The target is a pentapeptide repeat-containing protein from Corynebacterium.

Target sequence: MYKQTPDTWFQEFAGRDISGKDFSGYDLTGINLEASICRGCSFRGAMLAWAILHNAYMKPVIASSEQLAHCEGFEADASEAVGMSL

Starting antibody Fv, numbered sequentially along each chain: VH: EVQLLESGGGLVQPGGSLRLSCAASGFTISSFIMSWVRQAPGKGLEWVSAILRRTGKTYYADSVKGRFTISRDNSKNTLYLQMNSLRAEDTAVYYCAKVLSPYMPFDFWGQGTLVTVSS VL: DIQMTQSPSSLSASVGDRVTITCRASQSSETPANWYQQKPGKAPKLLIYATDKLQSGVPSRFSGSGSGTDFTLTISSLQPEDFATYYCQQFYDLKLTFGQGTKVEIK

Predicted structure:
């Protein structure tokens, strides 16, 4: 079962440094993380369908390649420059 | 009670334009993913477009990208589909539907509105 | 892009029969499938979501299973009101995709 995502989260984190935030188990469908800094975030068991990751710093994060495959704008090369932990 | 009521269908010539409306009641459309799905006569269902909850980010099937625009007016609780450069293959019943996450089922559907593109 | 291919495209069955409809996705994923019933002149109705969960108000004779590329809708004992067209559907890579449909007709 997915945790319910607070309505404020959908726009709250774009462009922000949210390093280390634990998103485990949340339904993040459609969340806007554009240009955010997510170093050390956990997405364990989270739903990332249609999550917006353009220019997000996603290394390292706890997430599977399957979770990230359904996001918009995930750029493995840019994320790998920081270090990706799966 | 949840309701979705489509309107705006009709007969239009190839190259023409049409705007569909979907009035929602019983829920707030900006809280959910909203979508258009079409069905050509005697054919199966084809996803057309979606607009995401809260952010309003939009996505389109390749067959309509660049020609159709999904939008919503939250103050009227109404979803729209602007259809431009219409072709004969766009002839279909157009359904408005609510989509749930995380599993992405279409849990409520309107009655549909018929768009016929014919010379 | 994925394609979802249903088998069979149509079938004839009698009341009381066990009916199995399959849906095969062209790409493997952990994404679940959803199932819809549509009767002529009516909008589709959600039957099964998340591969195997019954929507509220749907009779228990409907069940779903599967994973990866292969998903199945089963009607354990077909009733007169079950003659309809059935669709599977999945979210994959920023798109929503339906199967082509399976028509269940009276034998």
């Amino acid at each position: 079962m997915y945790k319910q995502t607070p309505d404020t989260w959908f726009q709250e984190f774009a462009g922000r440094d949210i390093s280390g935030k634990d998103f485990s188990g949340y339904d993040l469908t459609g969340i806007n993380l554009e240009a955010s800094i997510c170093r050390g975030c956990s997405f364990r068991g989270a739903m990332l369908a249609w999550a917006i990751l353009h220019n997000a710093y996603m290394k390292p994060v706890i997430a599977s390649s399957e979770q990230l495959a359904h996001c918009e704008g995930f750029e493995a090369d840019a994320s790998e420059a920081v270090g990706m932990s799966l | 009670e949840v309701q979705l009521l489509e309107s705006g269908g009709g007969l239009v010539q190839p190259g023409g334009s049409l705007r569909l409306s979907c009035a929602a009641s019983g829920f707030t459309i900006s809280s959910f993913i909203m979508s258009w799905v079409r069905q050509a006569p005697g054919k199966g269902l084809e996803w057309v477009s979606a607009i995401l909850r809260r952010t309003g980010k939009t996505y389109y099937a390749d067959s309509v990208k660049g020609r159709f625009t999904i939008s919503r007016d939250n103050s009227k609780n109404t979803l729209y589909l602007q259809m431009n450069s219409l072709r004969a293959e766009d002839t279909a019943v157009y359904y408005c539907a609510k989509v749930l996450s995380p599993y992405m089922p279409f849990d409520f559907w309107g009655q549909g509105t018929l768009v016929t593109v014919s010379s | 892009d994925i394609q979802m291919t249903q088998s069979p495209s149509s079938l004839s069955a009698s009341v009381g029969d066990r009916v199995t409809i399959t849906c095969r996705a062209s790409q493997s994923s952990e994404t679940p499938a959803n199932w819809y019933q549509q009767k002529p002149g009516k909008a589709p109705k959600l039957l099964i979501y998340a591969t195997d969960k019954l929507q509220s108000g749907v009779p228990s004779r409907f069940s779903g299973s599967g994973s990866g590329t292969d998903f199945t809708l089963t009607i354990s004992s077909l009733q007169p009101e079950d003659f309809a067209t059935y669709y599977c559907q999945q979210f994959y890579d920023l798109k929503l995709t339906f199967g082509q449909g399976t028509k269940v007709e009276i034998k």

All structures and binding effects described here are predicted by computer, not measured in a laboratory.

## Variant 1

Q: VL D93 makes a backbone hydrogen bond to target H70. What does reversing its charge with D93K do?

A: Computed binding goes up, and this variant becomes the reference. VL K93 keeps the backbone bond and also rests against target A69, so its longer side chain probably adds useful packing.

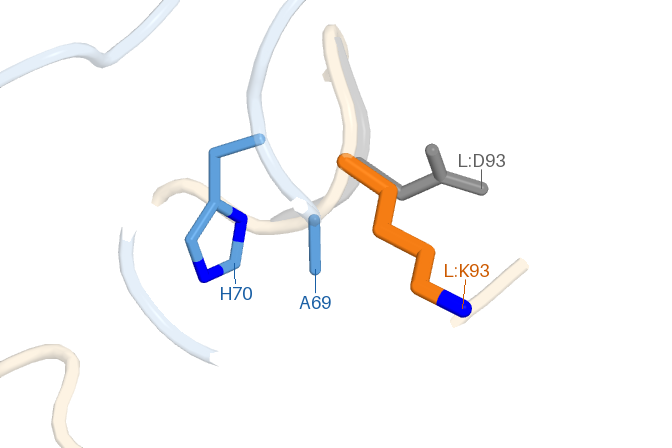
VL D93K beside target A69 and H70, with the old side chain gray, the new one orange and target residues blue. These views use one predicted model apiece and draw its polar contacts as dashes; a bond that most other predictions lack is treated as absent in the text.

## Variant 2

Q: VH V99 has no stable target contact, VL Y92 touches target H70, and VL L94 touches target W50 and E72. How do VH V99L, VL Y92N and VL L94R fare together?

A: The variant outperforms the reference in silico, and all three substitutions carry forward. VH L99 reaches target W50, while VL N92 still touches H70. VL R94 adds packing against target H70 and C71 and hydrogen bonds to the backbone of A69 and C71. These gains plausibly outweigh a lost salt bridge between VH R53 and target D27, though no single substitution can take the credit.

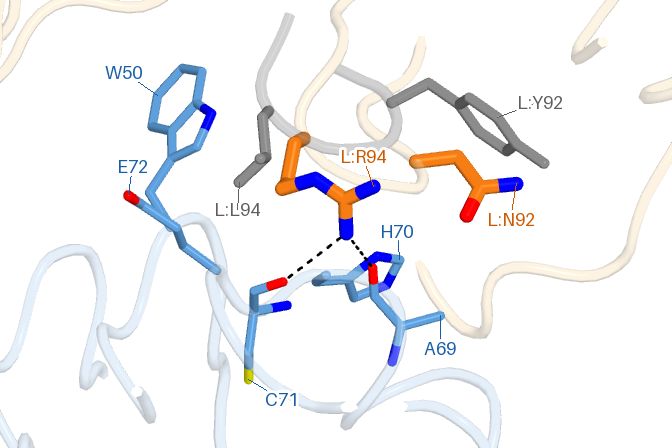
VL L94R and Y92N with target W50, A69, H70, C71 and E72.

## Variant 3

Q: VL N92 touches target H70, and VL R94 engages target W50 and the stretch from A69 to E72. What follows from VL N92W with R94K?

A: The pair scores below the reference. VL W92 adds contact with target E66, but VL K94 retains only W50. Lysine preserves the charge, so the loss may reflect arginine's ability to donate hydrogen bonds in several directions, although the tryptophan could also contribute.

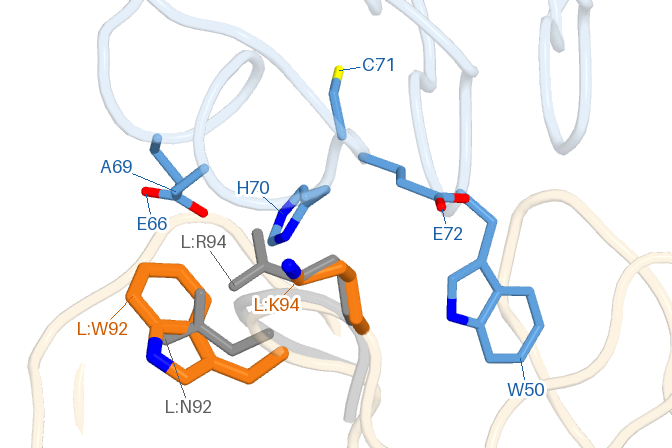
VL R94K and N92W with target W50, E66 and A69 to E72.

## Variant 4

Q: VH R54 forms a salt bridge with target D7 and lies against F10. What happens when VH R54Y accompanies VL R94K, which replaces the arginine bonded to target A69 and C71?

A: By the model, this variant is less likely to bind. VH Y54 keeps target F10 but trades the salt bridge for a hydrogen bond. VL K94 again lacks the bonds to target A69 and C71, and target E72 loses its polar links to VH K57 and Y59. Either substitution could be responsible.

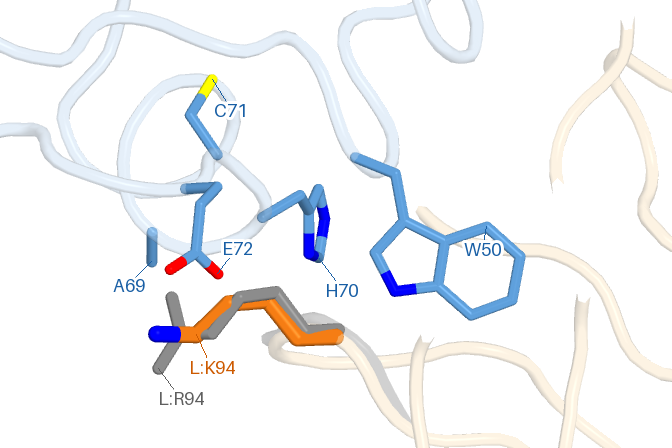
VL R94K with target W50 and A69 to E72.

## Variant 5

Q: VH R53 grazes target D7, VH K57 touches target I52 and pairs with E72, and VL L96 lies against target W50. What do VH R53H, VH K57R and VL L96N do?

A: Computed binding is essentially unchanged, and the reference stays. VH R57 preserves both contacts, as another long, positive side chain might. VH H53 has no lasting contact, and VL N96 only brushes target W50. Unless opposing effects cancel, these positions appear tolerant.

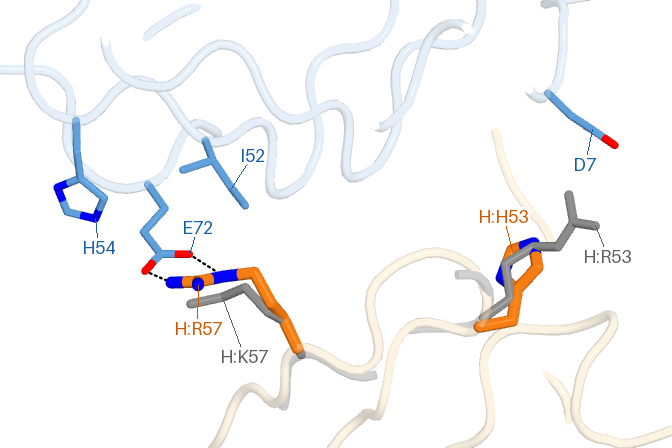
VH K57R and R53H with target D7, I52, H54 and E72.

## Variant 6

Q: In CDR-H3, VH S101 hydrogen-bonds to target D27 and touches T29, VH P102 sits against target Y2, D27 and M47, and VH Y103 touches target Y2. What is the effect of S101G, P102S and Y103H?

A: Computed binding goes down sharply. VH H103 still meets target Y2, but VH G101 and S102 make only faint contacts. Glycine has no hydroxyl to offer target D27, and adding it while removing proline probably loosens the loop as well.

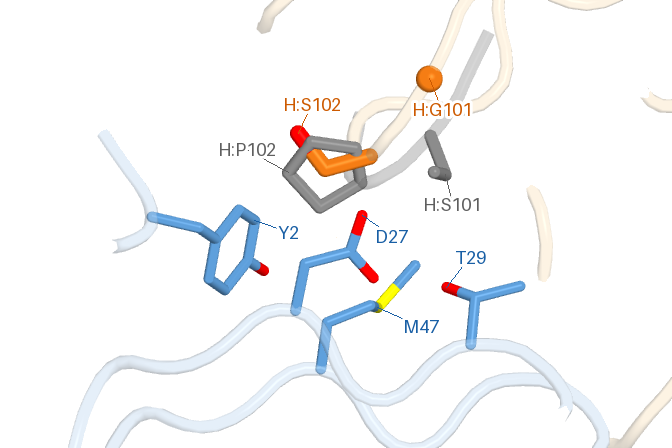
VH P102S and S101G with target Y2, D27, T29 and M47.

## Variant 7

Q: VH R54 pairs with target D7, VL S28 touches target E66, and VL R94 bonds to the backbone of target A69 and C71. How does a variant with VH R54Q, VL S28G and VL R94I compare?

A: It scores far below the reference. VH Q54 keeps only target F10, VL G28 loses target E66, and the hydrocarbon side chain of VL I94 cannot form hydrogen bonds. Losing polar anchors on both chains at once likely explains the large drop.

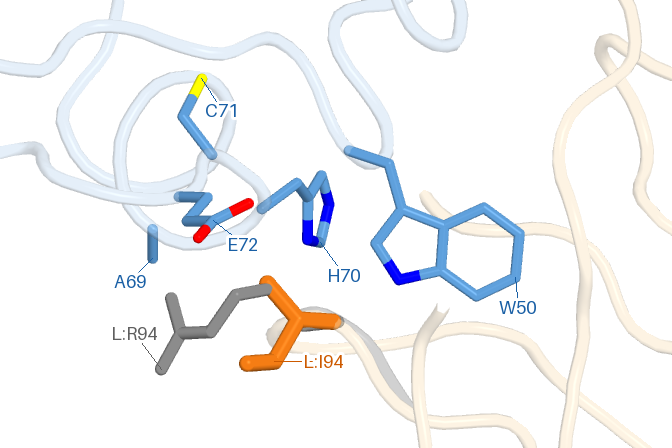
VL R94I with target W50 and A69 to E72.

## Variant 8

Q: VH R53 only skims target D7, and VH P105 has no persistent target contact. What comes of VH R53H with P105Y?

A: The variant is more likely to bind, by the model, and becomes the reference. Neither new residue holds a target contact, so direct interactions do not explain the gain. Elsewhere, VH M104 gains target T29 and A49, and framework residue VH W47 meets target W50. An indirect effect on loop shape is possible.

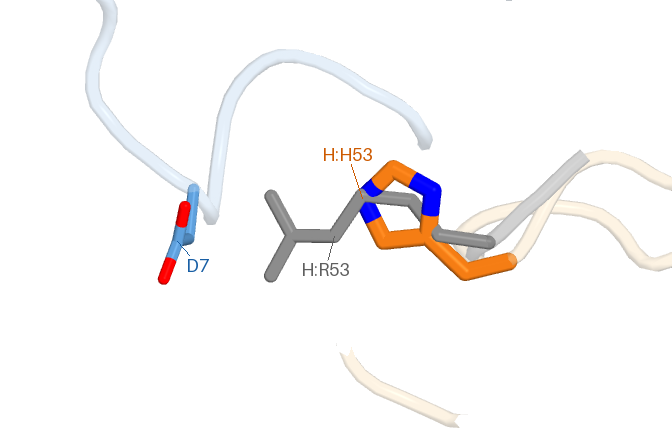
VH R53H with target D7.

## Variant 9

Q: VL E30 hydrogen-bonds to target S64 and lies against the similarly charged E66. What does shortening it with E30D do?

A: The variant scores level with the reference and is not kept. VL D30 exchanges the bond to target S64 for one to H70 and a backbone bond to E66, while the like charges remain close. The trade appears even.

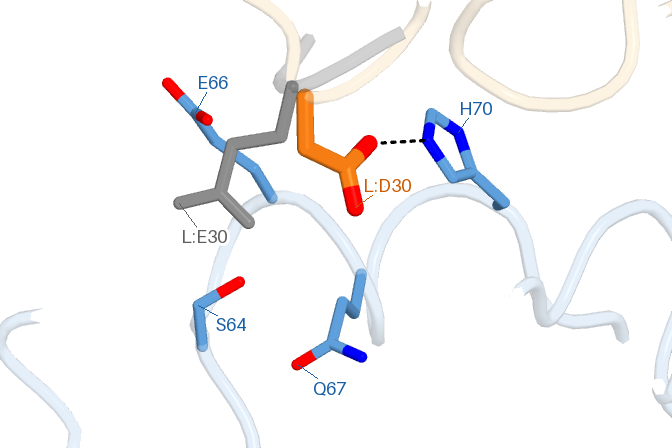
VL E30D with target S64, E66, Q67 and H70.

## Variant 10

Q: VL S29 makes a backbone hydrogen bond to target H70. How does S29A fare?

A: Computed binding holds steady, and the reference is unchanged. VL A29 makes the same bond through its main chain, which suggests that the serine hydroxyl is dispensable.

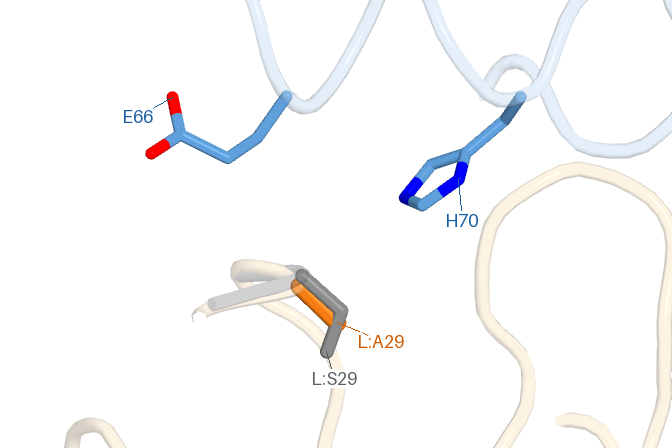
VL S29A with target E66 and H70.

## Variant 11

Q: VH L52 and L99 both lie against target W50. What results from L52I with L99K?

A: The variant underperforms by a wide margin in silico. Both new residues still touch target W50, but VH W47 loses that contact and VL R94 stops packing against target H70. Placing a charge in the nonpolar cluster around the tryptophan is a likely cost, though isoleucine's different branching may also matter.

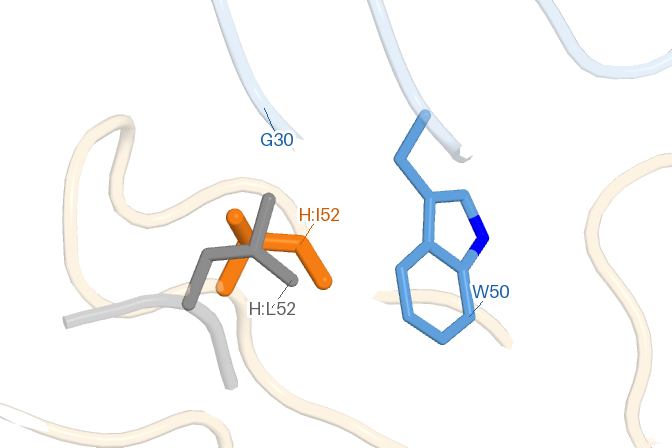
VH L52I with target G30 and W50.

## Variant 12

Q: VH Y59 touches target W50 and E72 and hydrogen-bonds to the latter. What does Y59E do?

A: By the model, binding is about as likely as before, and the reference stays. VH E59 keeps contact with target W50 but loses the hydrogen bond and puts a negative charge near E72. The contacts do not readily explain this tolerance, but the tyrosine's bond seems inessential.

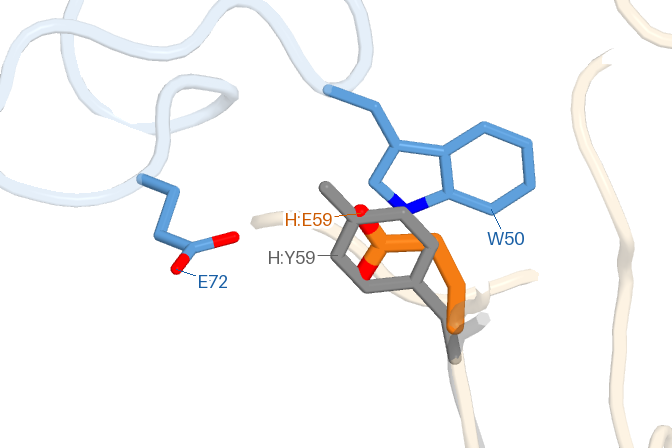
VH Y59E with target W50 and E72.

## Variant 13

Q: VH I33 touches target W50, VH T55 grazes target Q11 and G30, and VH Y59 engages target W50 and E72. How do I33V, T55S and Y59L perform together?

A: Computed binding goes down. VH V33 hardly reaches target W50, VH S55 remains peripheral, and VH L59 keeps its packing without the hydrogen bond. VH K57 also loses its salt bridge to target E72. Since variant 12 tolerates losing the tyrosine's bond, the thinner packing or the missing salt bridge is the likelier cause.

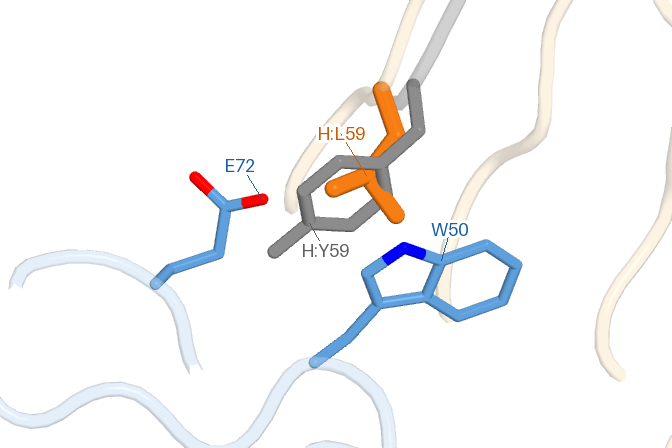
VH Y59L with target W50 and E72.

## Variant 14

Q: VH R54 pairs with target D7 and touches F10, while VL F91 sits against target A49, W50 and H70. What happens with VH R54H and VL F91V?

A: The variant is much less likely to bind, by the model. VH H54 touches target D7 and F10 and makes a backbone bond to Q11, but forms no salt bridge. VL V91 loses target W50 and scarcely reaches A49 and H70. Both the lost charge and the missing aromatic ring may contribute.

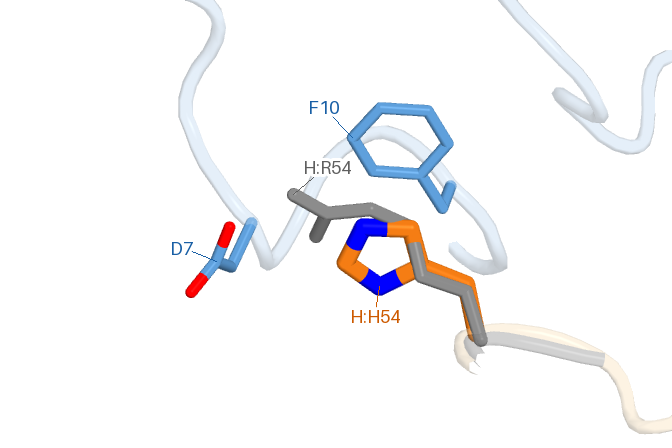
VH R54H with target D7 and F10.

## Variant 15

Q: VH P102 contacts target Y2, D27 and M47, and VL F91 contacts target A49, W50 and H70. What is the effect of VH P102L with VL F91L?

A: The pair scores far below the reference. VH L102 gains a backbone bond to target D27 but loses M47, while VL L91 picks up target M47 and loses W50. VH I33 and A50 also lose target W50. Side-chain shape seems to matter beyond hydrophobicity at one or both positions.

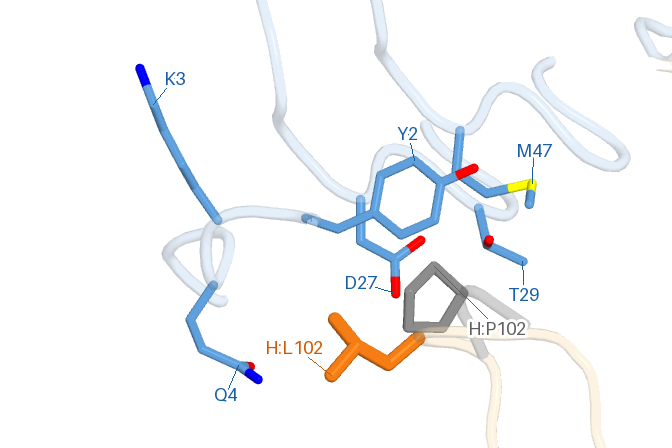
VH P102L with target Y2, K3, Q4, D27, T29 and M47.

## Variant 16

Q: VH L52 touches target W50, VH S101 hydrogen-bonds to target D27, and VL S29 makes a backbone bond to target H70. What do VH L52D, VH S101T and VL S29K do?

A: Computed binding goes down steeply. VH T101 preserves serine's contacts, and VL K29 touches target H70 without the backbone bond. VH D52 loses target W50, as do VH I33, W47 and A50. The aspartate probably disrupts this nonpolar cluster, though its effect is not isolated.

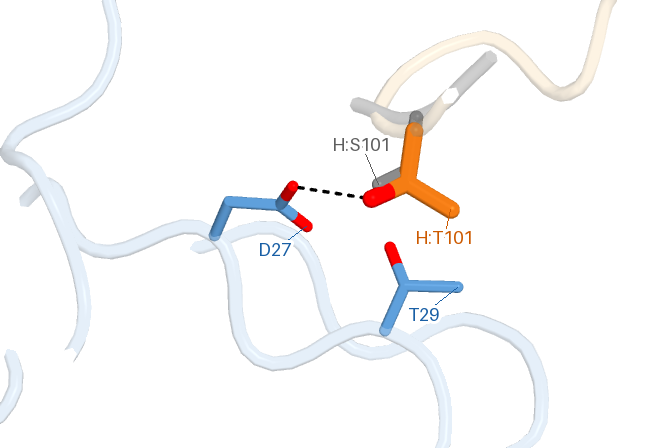
VH S101T with target D27 and T29.

## What the target wants

The best design is variant 8, which scores far above the start and has a confidently predicted interface. It carries VH R53H, V99L and P105Y with VL Y92N, D93K and L94R.

Final sequence: VH: EVQLLESGGGLVQPGGSLRLSCAASGFTISSFIMSWVRQAPGKGLEWVSAILHRTGKTYYADSVKGRFTISRDNSKNTLYLQMNSLRAEDTAVYYCAKLLSPYMYFDFWGQGTLVTVSS VL: DIQMTQSPSSLSASVGDRVTITCRASQSSETPANWYQQKPGKAPKLLIYATDKLQSGVPSRFSGSGSGTDFTLTISSLQPEDFATYYCQQFNKRKLTFGQGTKVEIK

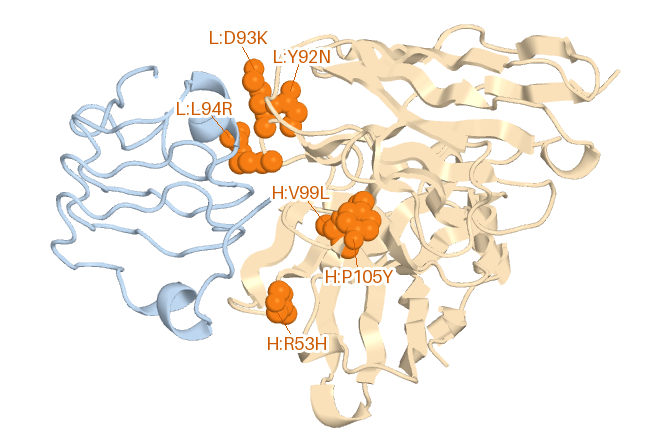
The final complex, with the target pale blue, the binder pale orange and side chains that differ from the start shown as orange spheres.

The predictions favor a close, largely nonpolar enclosure for target W50, built from VH I33, W47, A50, L52, L99 and M104 and the aromatic ring of VL F91. Beside it, they favor arginine at VL 94 to bond with the backbone of target A69 and C71, and lysine at VL 93 to rest against target A69.

On VH, they favor arginine at 54 for target D7, a positive side chain at 57 for target E72, a small hydroxyl-bearing residue at 101 for target D27, and proline at 102 against target Y2 and M47. Most of these preferences are inferred from combined substitutions. Single substitutions show some freedom at VL 29, VL 30 and VH 59.

The predictions disfavor charges at VH 52 or 99, smaller side chains at VH 33 or VL 91, replacing the serine and proline pair in CDR-H3, and giving up the arginines at VH 54 and VL 94.